An arginine closes the chain of the target, a DUF2000 domain-containing protein, and its long, positively charged side chain marks one end of the site considered here. The site also takes in the loop leading up to it, a lysine-rich helix and a few residues from earlier in the chain. Facing it is a minibinder of 66 residues.

The target sequence: MKCIMIVDENLPTGIIANTTAALGISLASAVNGLIGKKLLDKDGRTHQGITNIPIPILTLSKEEIKVRYDELLEKQDEDIHVIGFSEIAQKSLNYDDYGVKLLGVSKSEINYLGLCLYGPKKKINKLTGNLKMLR

The starting binder: QDIKVIFKDLDKLREKLGDEVNDEYVRDHFMQFQDPDESLEESVKEFQEYALENLRKYVDLEVIDN

A model of the two together, with the target as the first chain:
């Protein structure tokens, strides 16, 4: 199993950071077992469990992210979890506002700041291995 | 263990991908294939199969012992 995220590298750094954080929270809810156990340091302090897998952050243009998301959703490969973070989500005041705005648009009207993919390693590599890392 | 980055033609690669291409650039792209549950040799094979075409064409990776 492999996880990757795809973002538009032309976004402001703070928006990229928030996008990946939101996708990470959603992924941890959608897929069990991604959070490691609590750990102790040398002084016996407890550190909260975090992701137990690598999460490479890759890049595509805004236009390519939309095409990729729409294709993945249409294909409906049951082995691949696809999570998108839309411009609508980013611009909403709260989750109720997001829900109202999202009901008012069709798929052609939605653009994405980032995606998260989680699935079998070979499938993920075939889809994303040729993409550049975010630098 | 570590990897060794070997450029077949760095000038040609920089024509394709830009002047910032160097050892660190390649290592950064390789990082996406690293997996704690597999050997470094397997990660190199995945890079050679799936990485960006110009990197696959002009770069070899070798696993070396430290």
């Amino acid at each position: 199993m492999k996880c990757i995220m795809i973002v538009d590298e032309n976004l402001p750094t703070g928006i990229i950071a928030n996008t990946t954080a939101a996708l990470g929270i959603s992924l941890a809810s959608a897929v069990n077992g991604l959070i490691g156990k609590k750990l102790l340091d040398k002084d016996g302090r407890t550190h909260q469990g975090i992701t137990n897998i690598p999460i490479p952050i890759l890049t595509l243009s805004k236009e390519e992210i939309k095409v990729r998301y729409d294709e993945l959703l249409e294909k409906q490969d049951e082995d691949i979890h696809v999570i998108g973070f839309s411009e609508i989500a980013q611009k909403s005041l709260n989750y109720d506002d997001y829900g109202v705005k999202l009901l008012g648009v069709s798929k052609s009207e939605i653009n994405y700041l980032g995606l998260c993919l989680y699935g079998p390693k070979k499938k993920i590599n075939k889809l994303t291995g040729n993409l550049k890392m975010l630098r | 263990q570590d990897i060794k980055v070997i450029f077949k033609d760095l000038d040609k690669l920089r024509e394709k991908l830009g002047d910032e291409v160097n050892d660190e650039y390649v290592r950064d792209h390789f990082m996406q294939f690293q997996d704690p549950d597999e050997s470094l040799e397997e990660s190199v094979k995945e890079f050679q199969e799936y990485a960006l075409e110009n990197l696959r064409k002009y770069v070899d990776l070798e696993v070396i012992d430290n």

Every structure and binding outcome here is a computer prediction, and none has been measured.

At the start, the binder's second helix runs along the target's terminal loop. Binder Asp28 forms a salt bridge with target Arg135, binder His29 rests against target Lys132, and binder Gln32 and Phe33 meet the site further along. In the binder's next loop, Pro36 lies against target Pro54, while Asp35 and Glu38 pair with target Lys121. The binder's third helix brings Glu46 and Tyr50 to the target's helix. Each round makes one or more swaps in the template, meaning the best design so far.

Compared with the template, does swapping binder Glu46 to Asp improve binding? No, predicted binding is on a par. Glu46, in the third helix, leans on target Lys121, whereas the shorter Asp keeps the charge but only grazes target Lys121 and Asn125. That packing seems to matter little at this stage, and the template keeps Glu46.

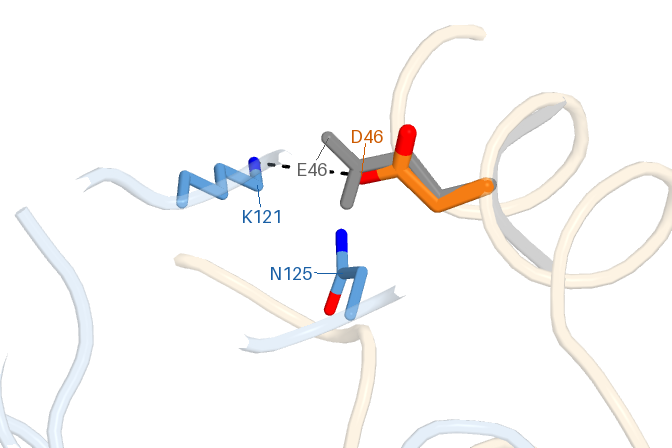
Binder Glu46 to Asp beside target Lys121 and Asn125, with the old side chain in gray, the new one in orange and target residues in blue. Throughout, dashed lines are the polar contacts of just the one model drawn; only those that persist from model to model count as bonds in the text.

Does binder Asp35 to Pro weaken the interaction? Yes, the modelled interaction is weaker. Asp35 reaches from its loop to form a salt bridge with target Lys121, and with Pro there the binder cannot be placed reliably on the target. Proline both removes the charge and restricts the backbone, so either effect could be responsible. Asp35 stays.

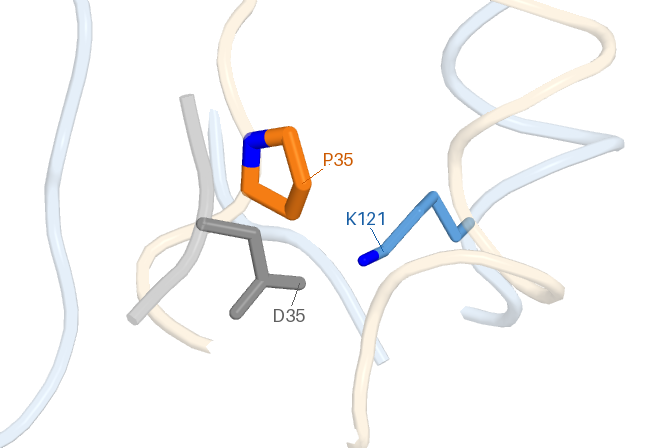
Binder Asp35 to Pro near target Lys121, with the variant laid onto the earlier design's pose.

Is there any binding benefit from binder His29 to Glu? Yes, a predicted benefit. His29, in the second helix, simply rests on target Lys132. Glu keeps that contact, also lies along target Met133 and Arg135, hydrogen bonds to the Met133 backbone and forms a salt bridge with Arg135. Nearby, binder Tyr25 gains packing and a backbone hydrogen bond with the same arginine, and binder Leu52 meets target Lys132. A carboxylate suits both a backbone amide and a basic side chain, which probably helps it secure the target's tail. Glu29 enters the template.

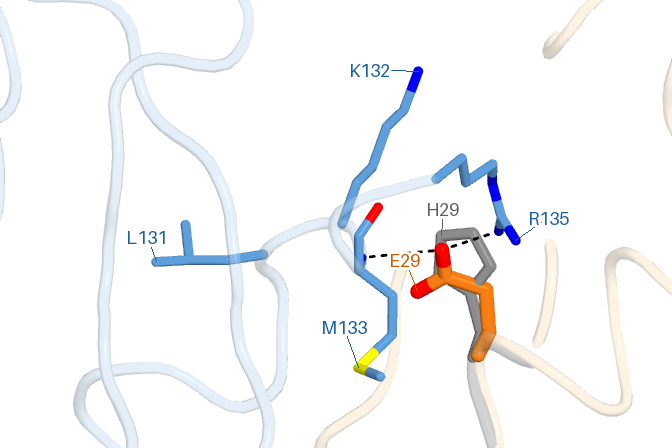
Binder His29 to Glu with target Leu131, Lys132, Met133 and Arg135.

With Ala51 to Pro, does the binder hold the target more tightly or more loosely than the template does? More loosely, by prediction. Either residue, in the loop after the third helix, only brushes target Gly129 and Asn130. The differences lie with the neighbours: binder Tyr50 gains contact with target Gly129 but loses its backbone hydrogen bond to Asn130, while binder Leu52 and Phe33 come away from target Asn130 and Asn125, respectively. Proline's rigid ring may distort the backbone that supports these contacts. Ala51 stays.

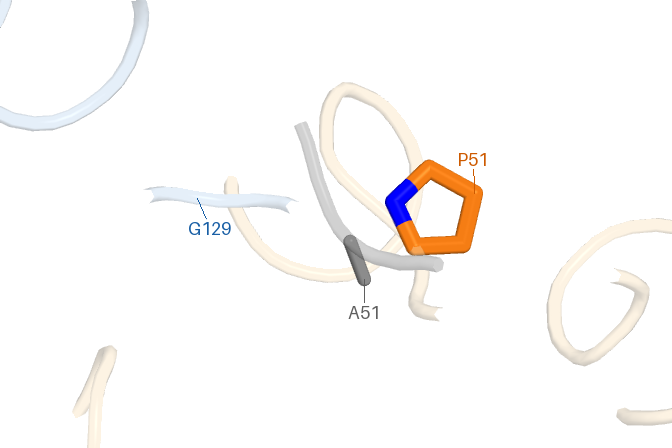
Binder Ala51 to Pro beside target Gly129.

What is the call on binder Gln32 to Thr: keep, cut or indifferent? Cut, as computed binding worsens. From the second helix, Gln32 lies against target Pro56, Leu58 and Met133 and hydrogen bonds to the backbone of target Leu131. Thr preserves this position's backbone bond to target Lys2 but reaches neither Leu58 nor Leu131. Binder Tyr25 and Glu29 also lose some of their hold on the target's tail, and new contacts with target Lys121 and Leu131 from elsewhere do not compensate. Glutamine's length and amide tip appear to matter, so it remains.

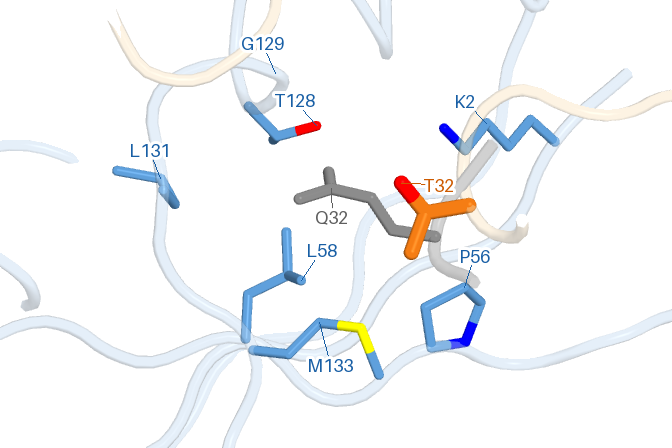
Binder Gln32 to Thr among target residues including Lys2, Pro56, Leu58, Leu131 and Met133.

Set against the template, does binder Tyr25 to Asp improve binding? No, predicted binding declines sharply. Tyr25, in the second helix, lies against target Arg135 and bonds to it through the backbone, while the Asp variant finds no dependable binding position. An acid near an arginine may look attractive, but this spot seems to call for a broad ring against which the arginine can lie. The template keeps Tyr25.

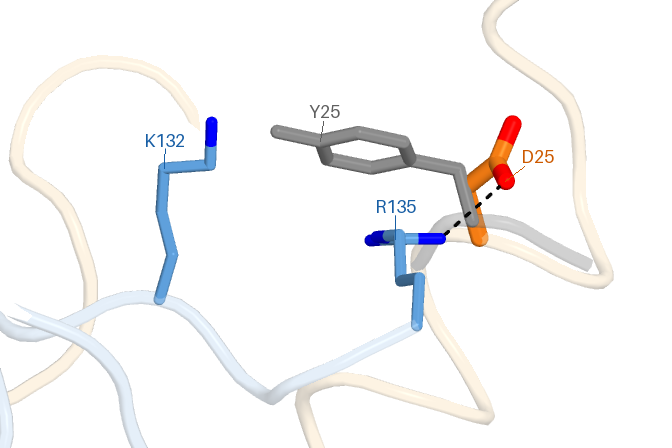
Binder Tyr25 to Asp with target Lys132 and Arg135.

Does binder Leu52 to Asp weaken the interaction? No, the interaction is predicted to tighten. Leu52, in the loop after the third helix, touches target Asn130 and Lys132, whereas Asp only skims target Gly129 and Asn130. Direct contacts therefore do not explain the gain. One possibility is that a negative charge suits this basic neighbourhood better than a greasy side chain does, even without a salt bridge. Asp52 is carried forward.

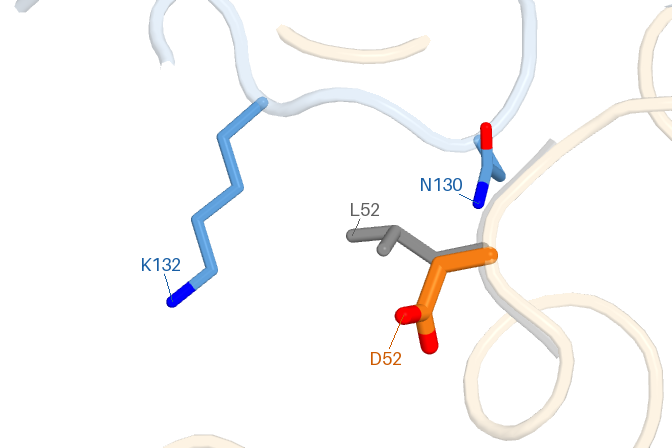
Binder Leu52 to Asp with target Asn130 and Lys132.

Does binder Gln34 to His bring any benefit? None, it is a predicted liability. Both residues sit in the loop after the second helix and scarcely reach target Pro54. The only new contact is a salt bridge between binder Glu46 and target Lys121, which leaves the decline unexplained. The template is unchanged.

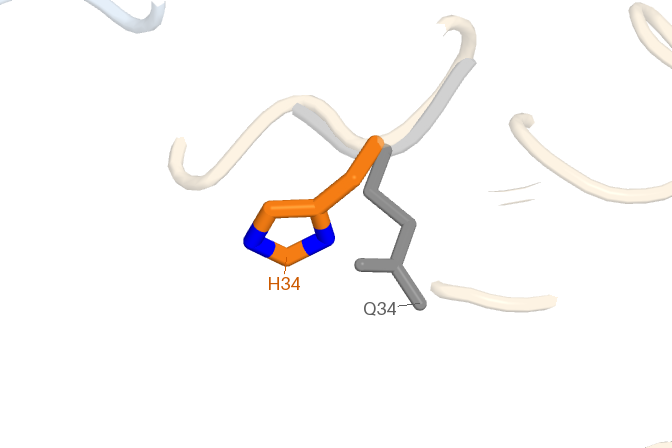
Binder Gln34 to His, with no target residue close enough to be drawn.

With Tyr25 to Trp, Asp28 to Glu and Gln34 to Glu together, does the binder hold on more tightly or more loosely? More tightly than the template, in the prediction. Binder Tyr25 by now only rests against target Arg135, and Trp keeps that packing while restoring the backbone hydrogen bond. Binder Glu28 pairs with Arg135 as Asp did, and binder Glu34 stays at the fringe of target Pro54. Further off, binder Glu46 gains a salt bridge with target Lys122 and a hydrogen bond to target Asn125. The larger ring, the longer acid and the extra negative charge could each help, but this round cannot separate them. All three join the template.

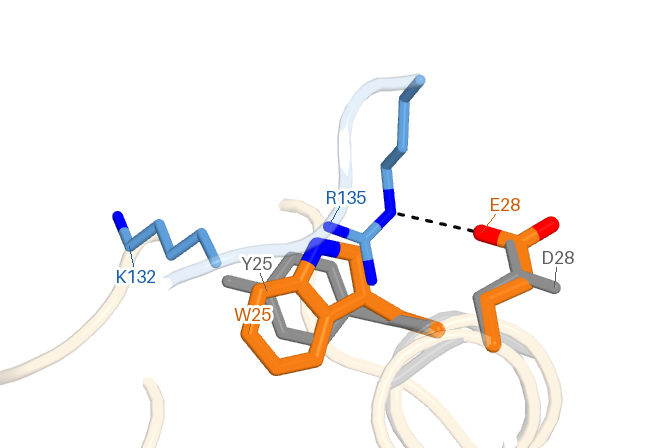
Binder Tyr25 to Trp and Asp28 to Glu with target Lys132 and Arg135.

Is binder Glu28 to Leu one to keep, cut or shrug at? Cut, since modelled binding worsens. Leu settles against target Met133 and Arg135 but cannot form the salt bridge that Glu makes with the arginine. Binder Glu46 also lets go of target Lys122 and Asn125. Nonpolar contact seems a poor substitute for charge pairing on this part of the second helix, and Glu28 stays.

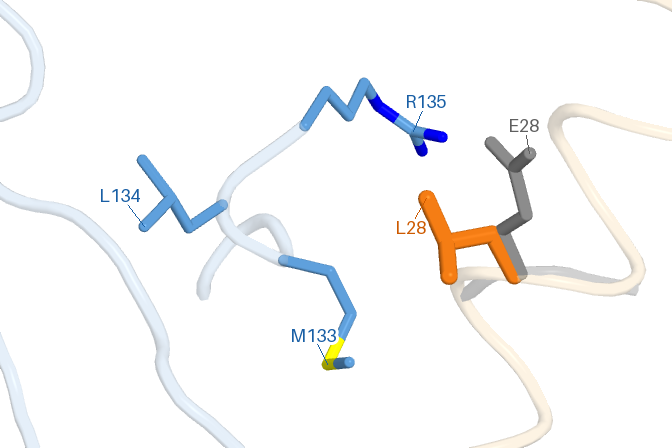
Binder Glu28 to Leu with target Met133, Leu134 and Arg135.

Relative to the template, does binder Glu29 to Asn improve binding? No, binding is expected to decline. The shorter, neutral Asn hydrogen bonds to the backbone of target Leu131, giving up Glu's contacts with target Lys132, Met133 and Arg135, salt bridge included. Binder Trp25 loses its backbone bond to Arg135, and binder Gln32 trades contact with target Met133 for Gly129. Glu29 probably needs its reach and charge to organize this region, and it is retained.

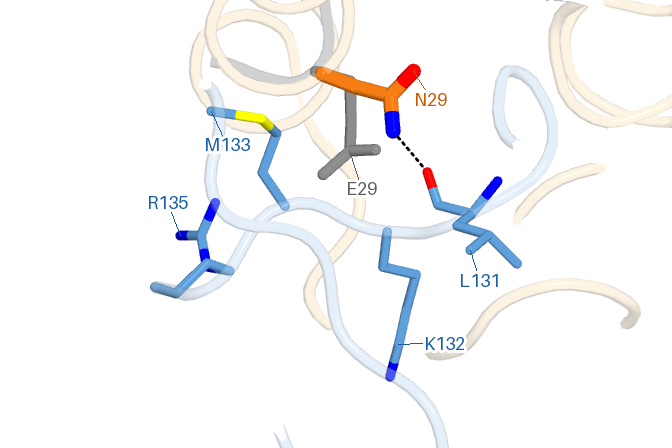
Binder Glu29 to Asn with target Leu131, Lys132, Met133 and Arg135.

Does binder Glu28 to Arg weaken the interaction? Yes, the computed interaction is far weaker. The salt bridge with target Arg135 disappears, and the new side chain finds no lasting partner. Binder Glu29 and Phe33 also slip off target Lys132 and Asn125, respectively, although binder Glu46 picks up target Lys121. Like charges presumably repel here, which fits the order seen at this position: an acid fares best, neutral Leu worse and Arg much worse. Glu28 remains.

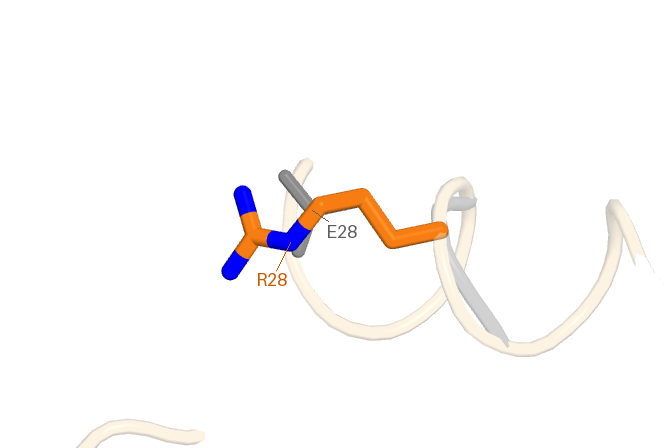
Binder Glu28 to Arg, with the old binder laid onto the new pose and no target residue close enough to be drawn.

Is anything gained from binder Met31 to Leu? No benefit and no harm are predicted. Both nonpolar side chains sit on the second helix with only a glancing approach to target Met133. Binder Glu46 loses its links to target Lys122 and Asn125 without evident cost, suggesting that those links are dispensable. The template keeps Met31.

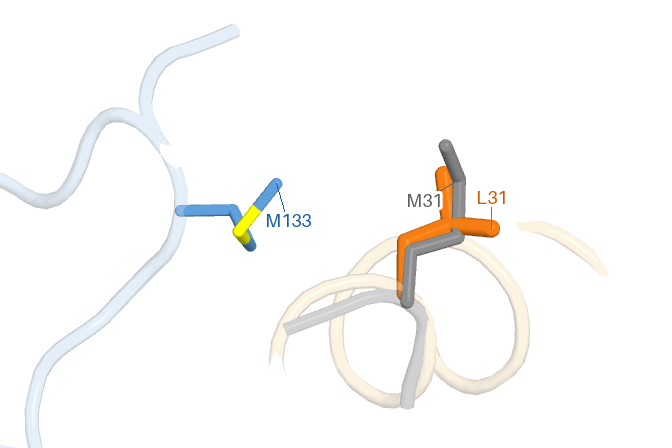
Binder Met31 to Leu beside target Met133.

Does Ala51 to Arg make the binder grip more tightly or more loosely? More loosely than the template, according to the prediction. Like Ala, Arg hardly meets target Gly129 and Asn130, and binder Glu46 merely switches its salt bridge from target Lys122 to Lys121. These contacts offer no clear cause, though added positive charge may be unwelcome near so basic a surface. Ala51 stays.

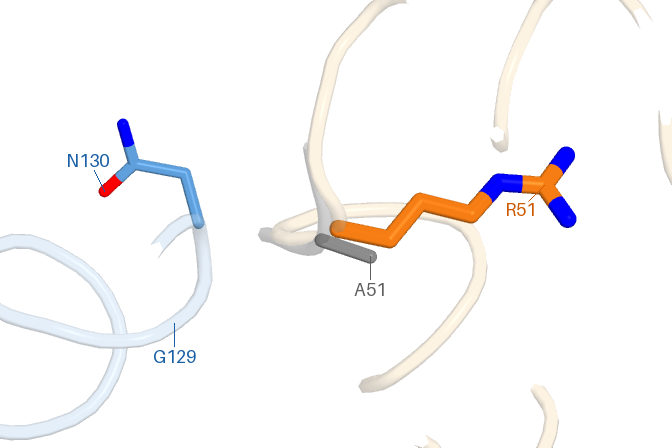
Binder Ala51 to Arg with target Gly129 and Asn130.

Keep, cut or indifferent for binder Glu42 to Tyr? Indifferent, as predicted binding is flat. Either side chain on the third helix lies at the edge of reach of target Lys121 and Lys122. Binder Gln32 gains contact with target Gly129, and binder Asp35 with target Lys121, to no net effect. Apparently not every acid near a lysine is important. Glu42 is left in place.

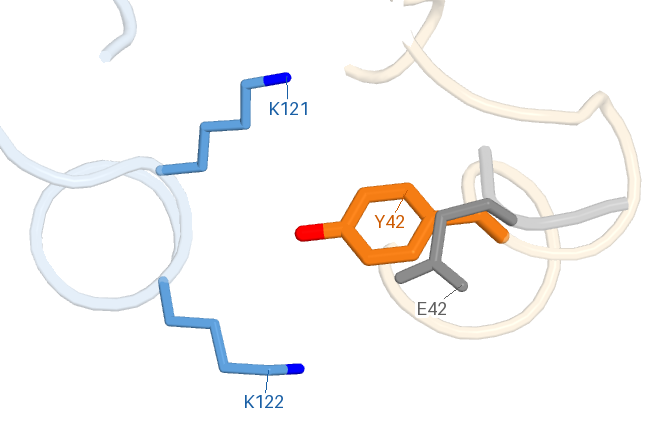
Binder Glu42 to Tyr with target Lys121 and Lys122.

Does binder Tyr50 to Met improve on the template? No, computed binding falls steeply. Met keeps the same partners from the third helix, lying against target Asn125 and Lys126 and bonding backbone to backbone with target Asn130. The contacts alone do not account for the drop, but a flat, rigid ring with a hydroxyl may fit this surface in a way that a flexible chain cannot. Tyr50 is retained.

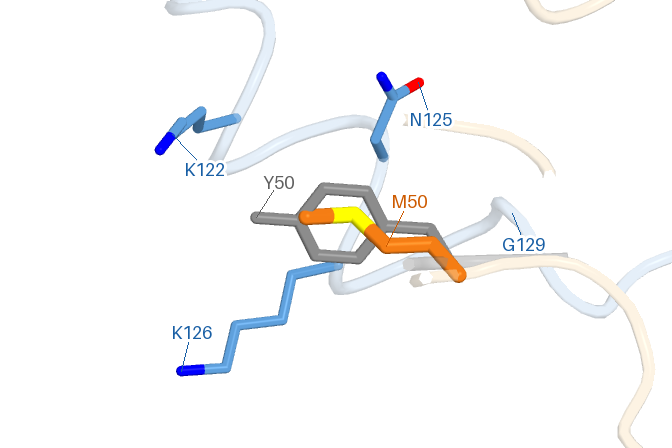
Binder Tyr50 to Met with target Lys122, Asn125, Lys126 and Gly129.

Do binder Glu28 to Asn, Phe33 to Lys and Tyr50 to Glu together weaken the interaction? Yes, the predicted weakening is large, and no trustworthy arrangement of the complex emerges. The swaps remove an acid paired with target Arg135, the ring lying on target Asn125 and Gly129, and the ring lying on target Asn125 and Lys126. Any of these losses could hurt, so none can be singled out. The template takes none of them.

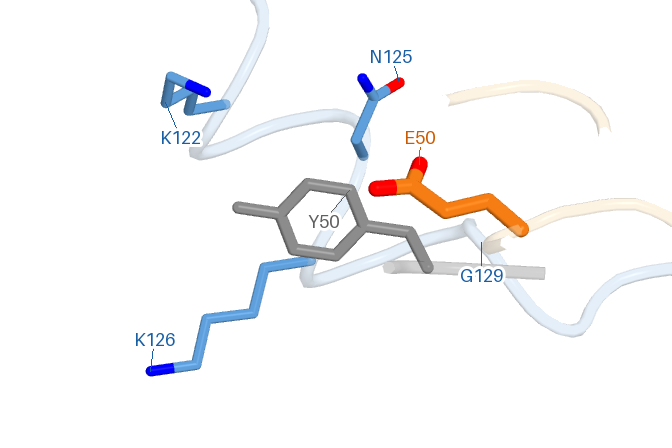
Binder Tyr50 to Glu with target Lys122, Asn125, Lys126 and Gly129.

Is there a benefit from combining binder Glu28 to Asn, Glu29 to Lys and Tyr50 to Phe? None, the set is a severe predicted liability, and the binder's position on the target becomes uncertain. The acids that pair with target Arg135 give way to a neutral amide and a positive charge, while the ring beside target Asn125 and Lys126 loses its hydroxyl. Earlier rounds make the charge changes plausible causes, but the effect of Phe alone remains unknown. The template stands.

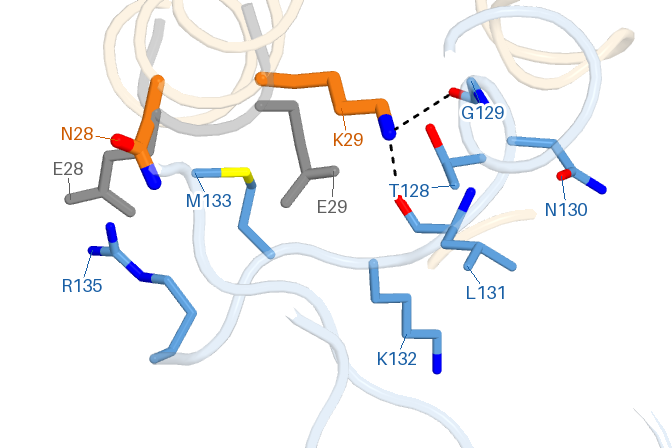
Binder Glu29 to Lys and Glu28 to Asn along the target's terminal stretch, including Leu131, Lys132, Met133 and Arg135.

With Phe33 to Trp, does the binder attach more tightly or more loosely than the template? More loosely, as modelled. Both rings reach from the second helix to target Asn125 and Gly129. Binder Glu46 exchanges its links with target Lys122 and Asn125 for a salt bridge to Lys121, but losing those links is harmless in the Met31 round. The bulkier ring may simply fit this spot less well. Phe33 stays.

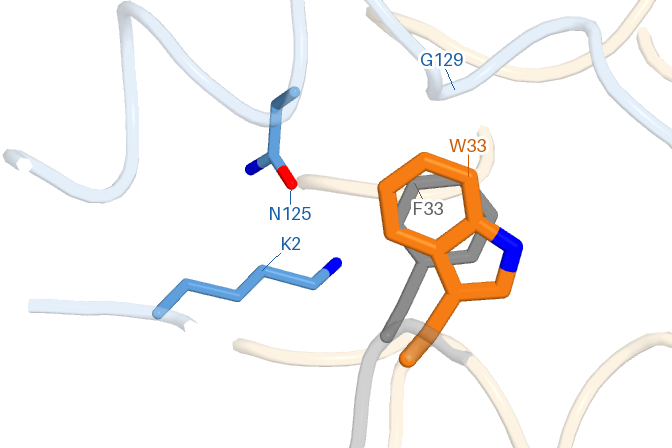
Binder Phe33 to Trp with target Lys2, Asn125 and Gly129.

The best design overall carries Tyr25 to Trp, Asp28 to Glu, His29 to Glu, Gln34 to Glu and Leu52 to Asp. It is predicted to bind far better than the starting binder, and its interface is modelled with confidence.

Its sequence: QDIKVIFKDLDKLREKLGDEVNDEWVREEFMQFEDPDESLEESVKEFQEYADENLRKYVDLEVIDN

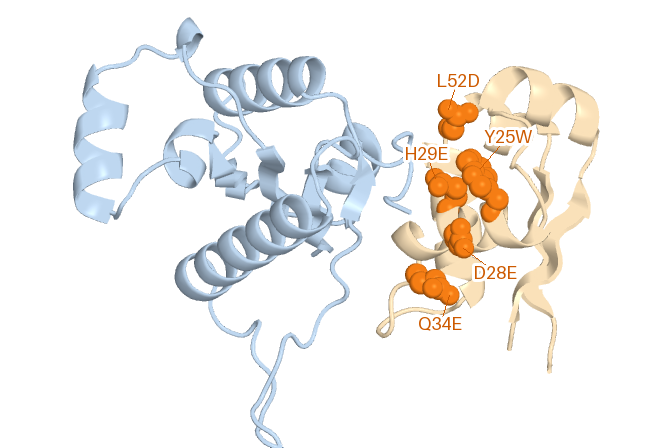
The whole final complex, with the target in pale blue, the binder in pale orange and the side chains that differ from the start as orange spheres.

The predictions favor a binder that surrounds target Arg135 with an aromatic ring at position 25 and acids at positions 28 and 29, with Glu29 also bonding to the backbone of target Met133. In the middle of the site, they favor the long, polar Gln at binder position 32, which reaches target Leu58 and the Leu131 backbone. Against the target's helix they prefer Phe to Trp at binder position 33, and strongly prefer Tyr to Met at position 50. Binder Asp35, alongside Glu38, supplies negative charge opposite target Lys121, and Asp does better than Leu at binder position 52 despite making little contact.

Binder positions 31, 42 and 46 each tolerate the one swap tried there. Elsewhere, the predictions argue against proline at loop positions 35 and 51, histidine at 34, shorter side chains at 29 and 32, and the loss of the rings at 25 and 50. Facing a site so rich in positive charge, they also disfavor neutralizing the acids around target Arg135 or bringing new basic residues near the target's terminal loop.